# Fitting a minibinder to a Bacillus DUF7662 protein

How does a small helical protein grip a surface that is oily in some places and charged in others? This site on a DUF7662 domain-containing protein from Bacillus mixes aromatic and aliphatic side chains with glutamates, arginines and polar backbone. A binder has to cover the greasy parts without burying polar groups that have no partner.

The target: MNNINTENQYFSLQNFLGNWTEYSILLSFRQIEIIIGEALPEAAYKYQVWWVNSEISGSHASWWLDVGYEVTEVELGEFVNFRKI

The starting 93-residue minibinder: MNSSEELLKKYFSKISKDELKKLLAEDRAMAARRVKRKKKSGELSEEEFESYKEVLSKSGRYFNKLNNNGDDEILAEAFEVFVEFTMAIAKFQ

Modelled complex:
């Protein structure tokens, strides 16, 4: 059984956030990886800039921006806070 | 209605005992860091602090129960504690 291809693998995170009803959510990297079903890329662990709320269409920031959330806090390898815009 | 608790159960319901222990520990660490930050900034309310104390205590007890003897009943109860703790964190900024 094949997994969702790379472009679609973060659909689970987008769907999760899009159905979240609270103002914010603090997710550990482990929780994010459970939601998406695979490991986050090395860049997400190493670079704060990977989590920047980029306006560039098709960037990985669209996973949260397109459903009305922004990243407000990142501790690399530990957790990410998503907050409603 | 469509609650955030149901969403957590949907995405996390099939985790192993070892994974659940890790999630409980991570929730405790996240809450502790938030408390420390908010105490420093003067933003920690008594309501938030008391809420964390209750779920921290329960989470610690179930973490230990899973270590000692994690049968199916304990596993199910510990999962509900994980959901409760995650929701407690989510209720506060």

Each step makes one mutation in the current lead, which is initially the starting design. All structures and binding effects here are computed estimates, and only experiments could confirm them.

## Helix 1 and the aromatic patch

Q: Binder L7, in helix 1, rests against target F16, N19 and W20. What does L7→P do?

A: Predicted binding is weaker. Proline reaches the same residues, but binder I15 loses touch with target I34. Proline lacks a backbone NH and tends to strain helices, so it probably supports this patch less well.

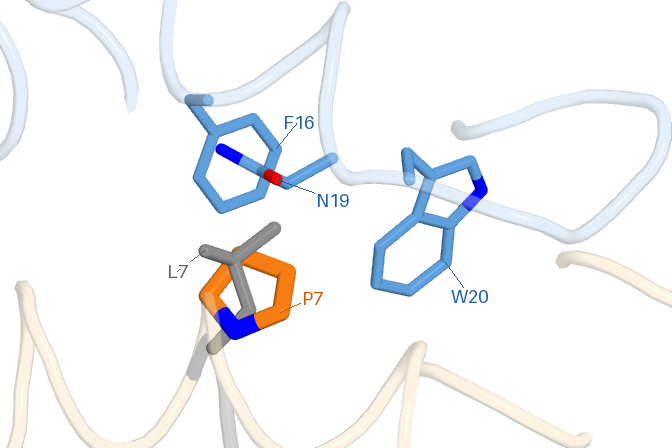
L7→P beside target F16, N19 and W20, with the old side chain gray, the new one orange and target residues blue. The close-ups each come from a single predicted structure, whose polar contacts are dashed; the discussion ignores those that don't recur across predictions.

Q: Nearby, binder S4 touches target W20 and hydrogen-bonds to both the side chain and backbone of target T21. How does S4→M fare?

A: Predicted affinity holds about level, and the lead stays. Methionine gives up those hydrogen bonds and lies against target W20 and E22. Added contact from its flexible chain may offset the loss.

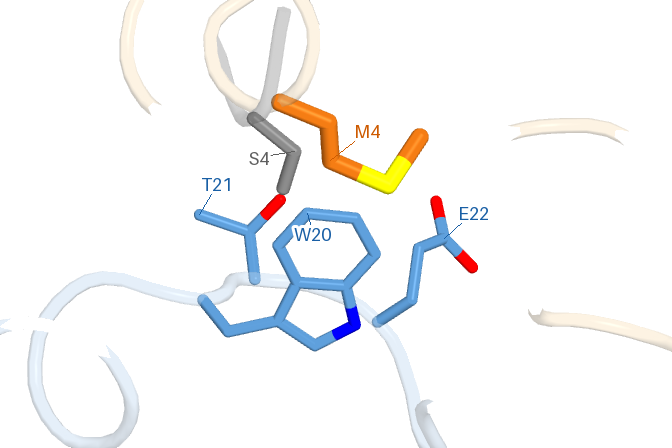
S4→M with target W20, T21 and E22.

## Helix 2 beside the target's arginine

Q: Binder K22, in helix 2, lies against target R30, positive charge beside positive charge. What comes of K22→W?

A: The model sees no real change in binding. Tryptophan also leans on R30, with no charge repulsion, but binder E26 loses its salt bridge to that arginine. The effects may cancel.

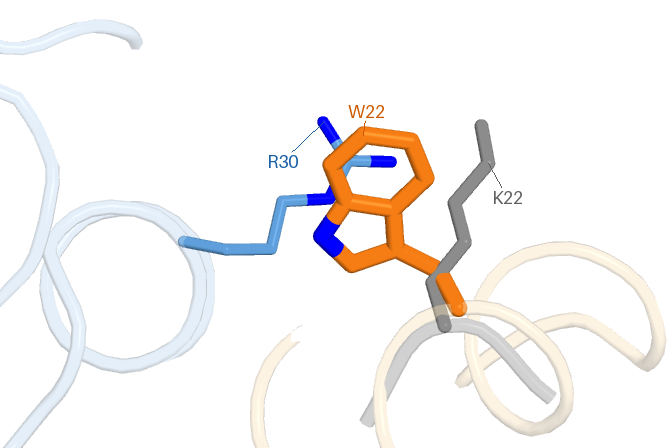
K22→W next to target R30.

Q: What about reversing that lysine's charge beside target R30, with K22→E?

A: Again, predicted binding is about the same, so lysine stays. The glutamate forms no lasting contact with the target, which suggests that an opposite charge is little use unless it is placed to pair.

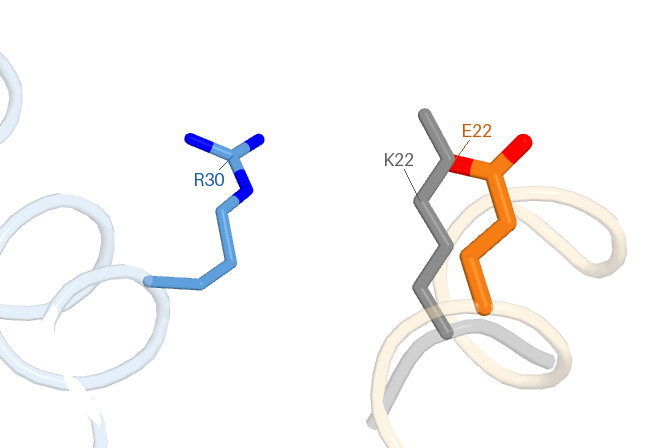
K22→E near target R30.

## Ring systems and branches on helices 1 and 4

Q: Does L7→F suit the spot where the binder's leucine meets target F16, N19 and W20?

A: This variant is expected to be a much weaker binder. Phenylalanine keeps only N19, and neighboring binder L8 loses target W20. The rigid ring apparently cannot settle where the branched leucine fits, however appealing aromatic partners might seem.

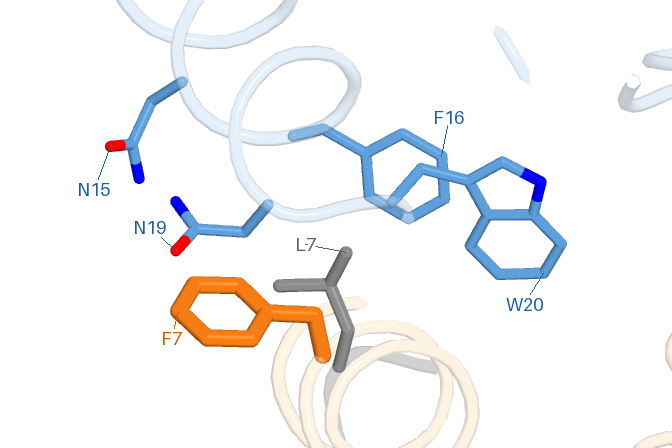
L7→F with target N15, F16, N19 and W20.

Q: In helix 4, binder I89 touches target L26. What happens with its isomer, I89→L?

A: Predicted affinity scarcely moves, and isoleucine is retained. Leucine makes no consistent target contact, so this design seems to depend little on that touch.

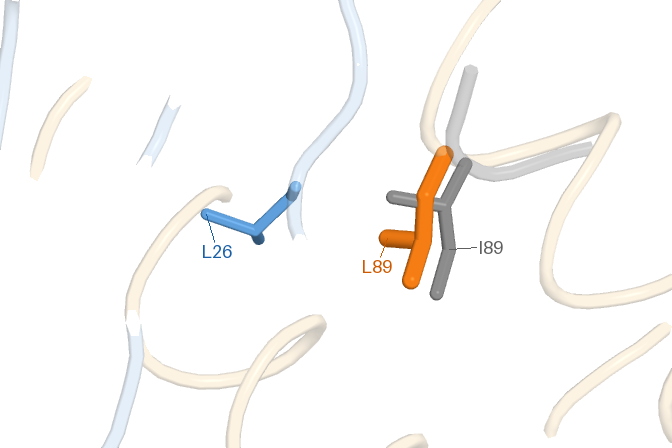
I89→L near target L26.

Q: Binder S4 still sits against target W20 and bonds to T21. What is the effect of S4→Y?

A: Predicted binding is far weaker. Tyrosine touches W20 but loses the bonds to T21. Methionine loses them too, without this penalty, so the likelier problem is fitting a large, stiff ring here.

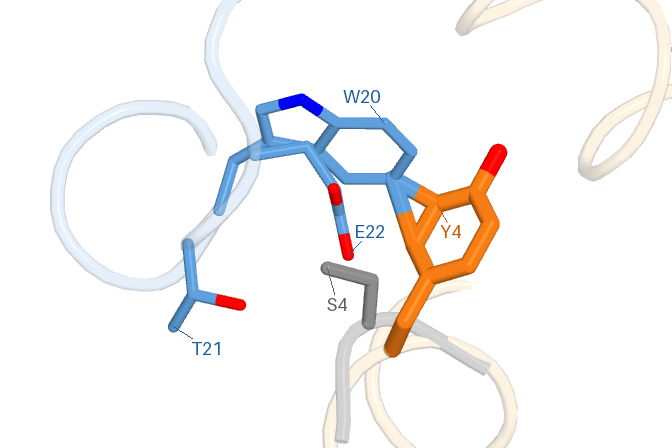
S4→Y with target W20, T21 and E22.

## Helix 2 across the target's strands

Q: Binder E26 hydrogen-bonds to target S28 and forms a salt bridge with target R30. How does E26→R compare?

A: It is about as likely to bind, by the model, and is not carried forward. Arginine lies against R30 without either polar link, while binder K22 moves off that residue. Trading one like-charge neighbor for another may soften the cost, but the contacts do not fully explain the result.

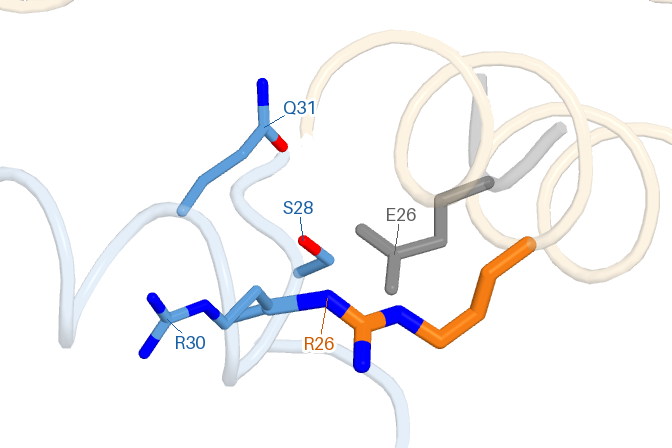
E26→R with target S28, R30 and Q31.

Q: Binder M30 covers target L26, S28 and F79. What does M30→I bring?

A: Predicted affinity rises, and this becomes the current lead. Isoleucine keeps the hydrophobic L26 and F79 while leaving the polar S28, and binder F82 now meets target Q31. A shorter, less flexible side chain plausibly fits this oily patch more snugly.

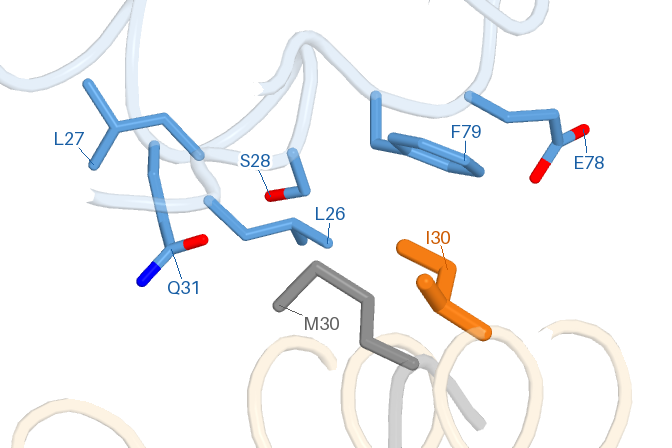
M30→I with target L26, L27, S28, Q31, E78 and F79.

## The binder's C-terminal end and the strand edge

Q: In this lead, binder A90 in helix 4 touches target E22, and its backbone hydrogen-bonds to target S24. What follows from A90→S?

A: The mutation is predicted to improve binding, and it joins M30→I in the current lead. Serine keeps the S24 bond, touches target I25 and hydrogen-bonds to the backbone of target L26. Its small hydroxyl probably satisfies an exposed polar group on the strand. Elsewhere, binder T86 gains a bond to target Q31, while binder R33 and R37 lose salt bridges to target E75 and E73, respectively.

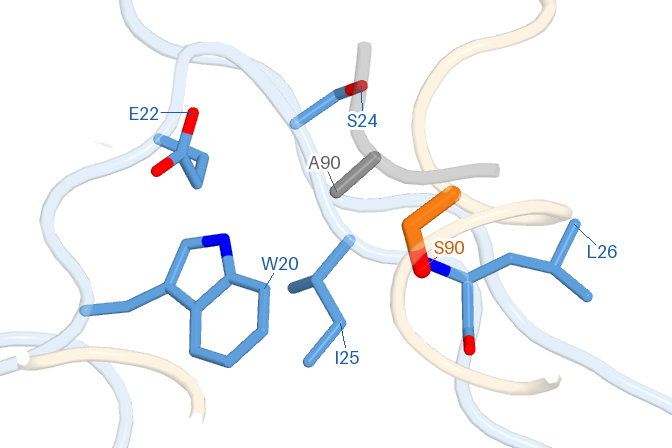
A90→S with target W20, E22, S24, I25 and L26.

Q: The binder's terminal residue, Q93, now hydrogen-bonds to target S24. How does Q93→W do?

A: Predicted affinity falls sharply. Tryptophan reaches target L26 and bonds to target N81, but the S24 link goes, as do bonds from binder D27 to target S28 and binder T86 to target Q31. The bulky ring may pull the binder out of its preferred seat.

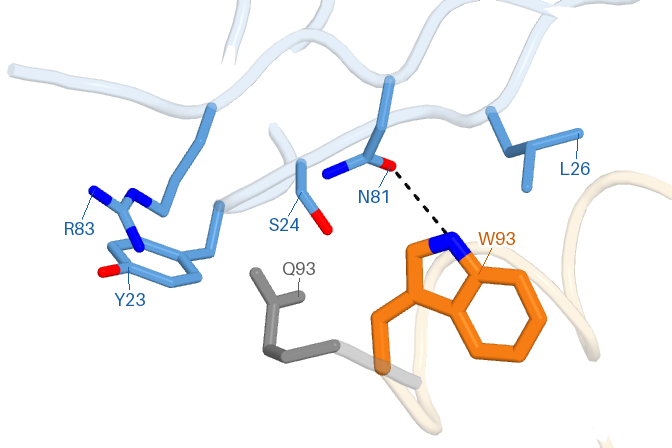
Q93→W with target Y23, S24, L26, N81 and R83.

Q: And if Q93→L replaces that glutamine, the partner of target S24?

A: The result is expected to be a weaker binder. Leucine finds no stable partner on the target. Both hydrophobic replacements forfeit the S24 bond, suggesting that this position benefits from a polar side chain.

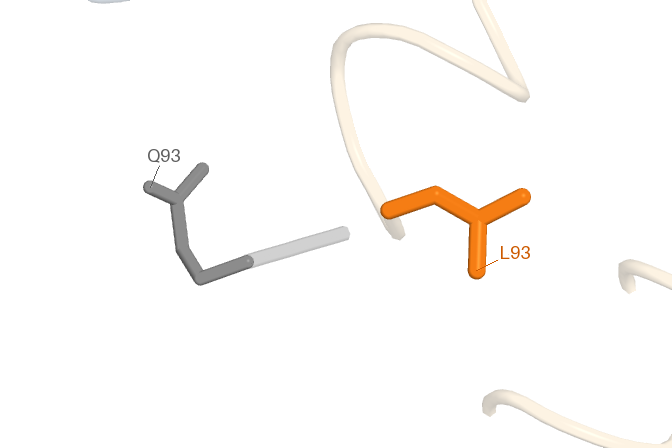
Q93→L, with the old binder laid onto the new pose and no target residue close enough to draw.

## The rim of the interface

Q: Binder R33, in helix 2, forms a salt bridge with target E78. What does R33→Y change?

A: This design is less likely to bind, by the model. Tyrosine rests on target F79, but the salt bridge is gone. Aromatic contact seems a poor exchange for positive charge beside this acidic stretch.

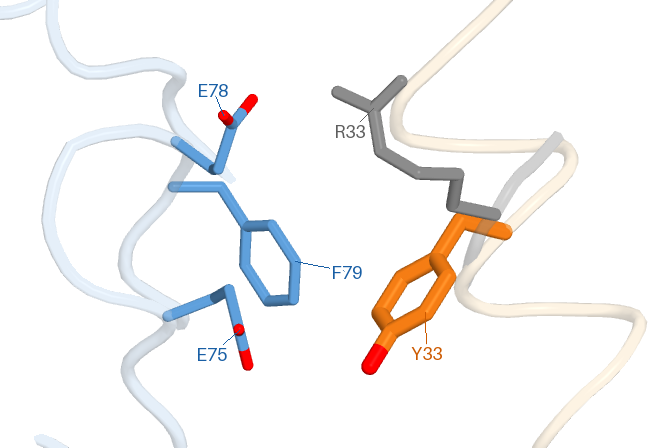
R33→Y with target E75, E78 and F79.

Q: Binder I89 remains against target L26. How does I89→Y turn out?

A: It is predicted to impair binding. Tyrosine still touches L26, but neighboring binder S90 loses target I25, and the bonds from binder D27 and T86 disappear. The larger side chain may disturb how helix 4 meets the strand.

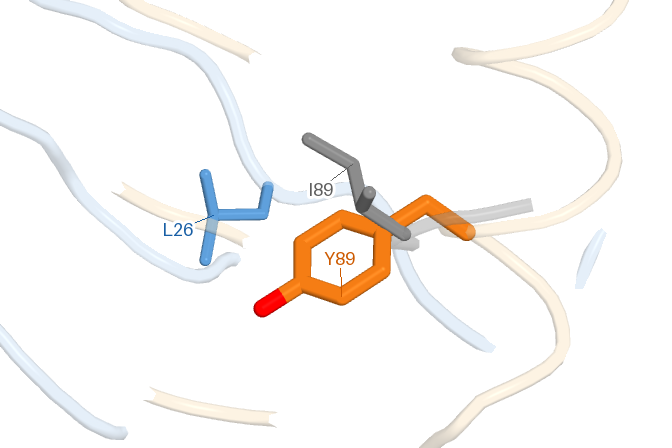
I89→Y beside target L26.

Q: What does I89→L do to that contact with target L26, now that the lead carries I30 and S90?

A: This time predicted binding is weaker. Leucine only grazes L26, and binder I30 and R34 lose target E78 and F79, respectively. The same mutation is neutral in the starting design, so isoleucine's shape may matter more in this lead's arrangement.

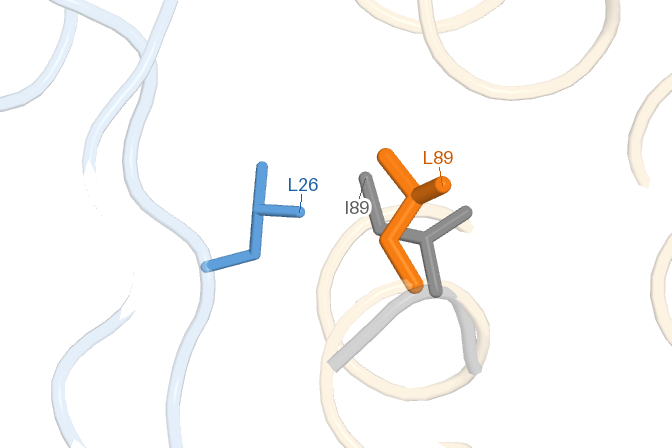
I89→L beside target L26.

Q: Binder K22 still touches target R30. What about the uncharged K22→Q?

A: Predicted binding is essentially unchanged, and the lead stays. Glutamine touches R30 much as lysine does. Together with the tryptophan and glutamate results, this points to a tolerant position.

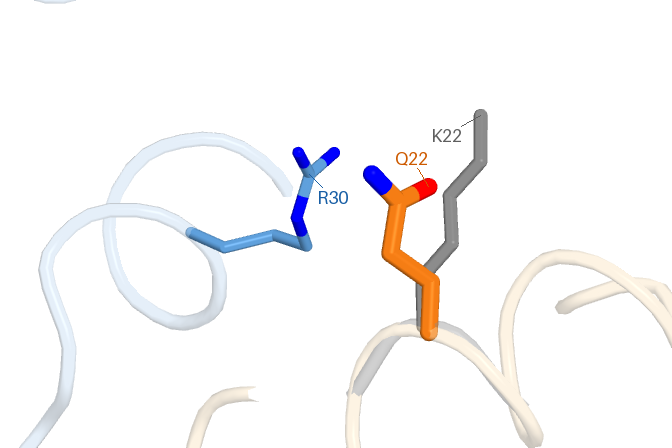
K22→Q next to target R30.

## What this target wants

The best design carries M30→I and A90→S. It is expected to be a much stronger binder than the start, and its modelled interface is a confident prediction.

Its sequence: MNSSEELLKKYFSKISKDELKKLLAEDRAIAARRVKRKKKSGELSEEEFESYKEVLSKSGRYFNKLNNNGDDEILAEAFEVFVEFTMAISKFQ

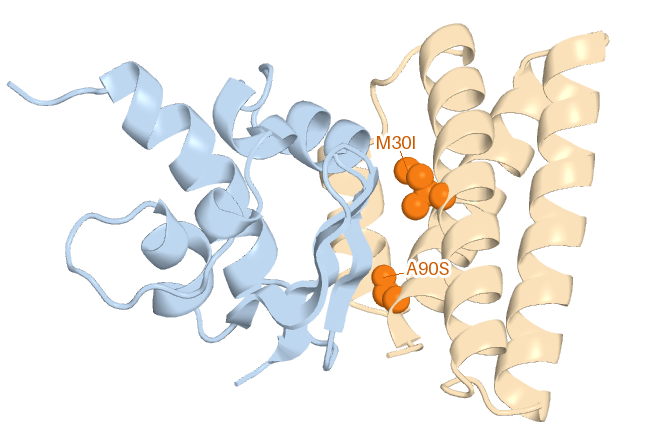
The whole final complex, with the target pale blue, the binder pale orange and side chains that differ from the start as orange spheres.

The predictions favor a close hydrophobic fit with well-placed polar links. Binder L7, L8, Y11 and F12 cover the patch formed by target F16, W20, I34 and I35. Of these, only position 7 is varied here, and it prefers leucine to proline or phenylalanine. Binder position 4 accepts serine or flexible methionine, but tyrosine is best avoided.

Over the strands, the model favors compact, branched isoleucine at binder position 30, against target F79, and at 89, against target L26. It prefers small, hydrogen-bonding serine at binder position 90 for the target backbone, polar glutamine at 93 for target S24, and positive arginine at 33 for target E78.

Charge beside target R30 appears less decisive, since changes at binder positions 22 and 26 make little predicted difference. The clearest thing to avoid is added aromatic bulk at binder positions 4, 7, 33, 89 and 93, where every ring tried lowers predicted affinity.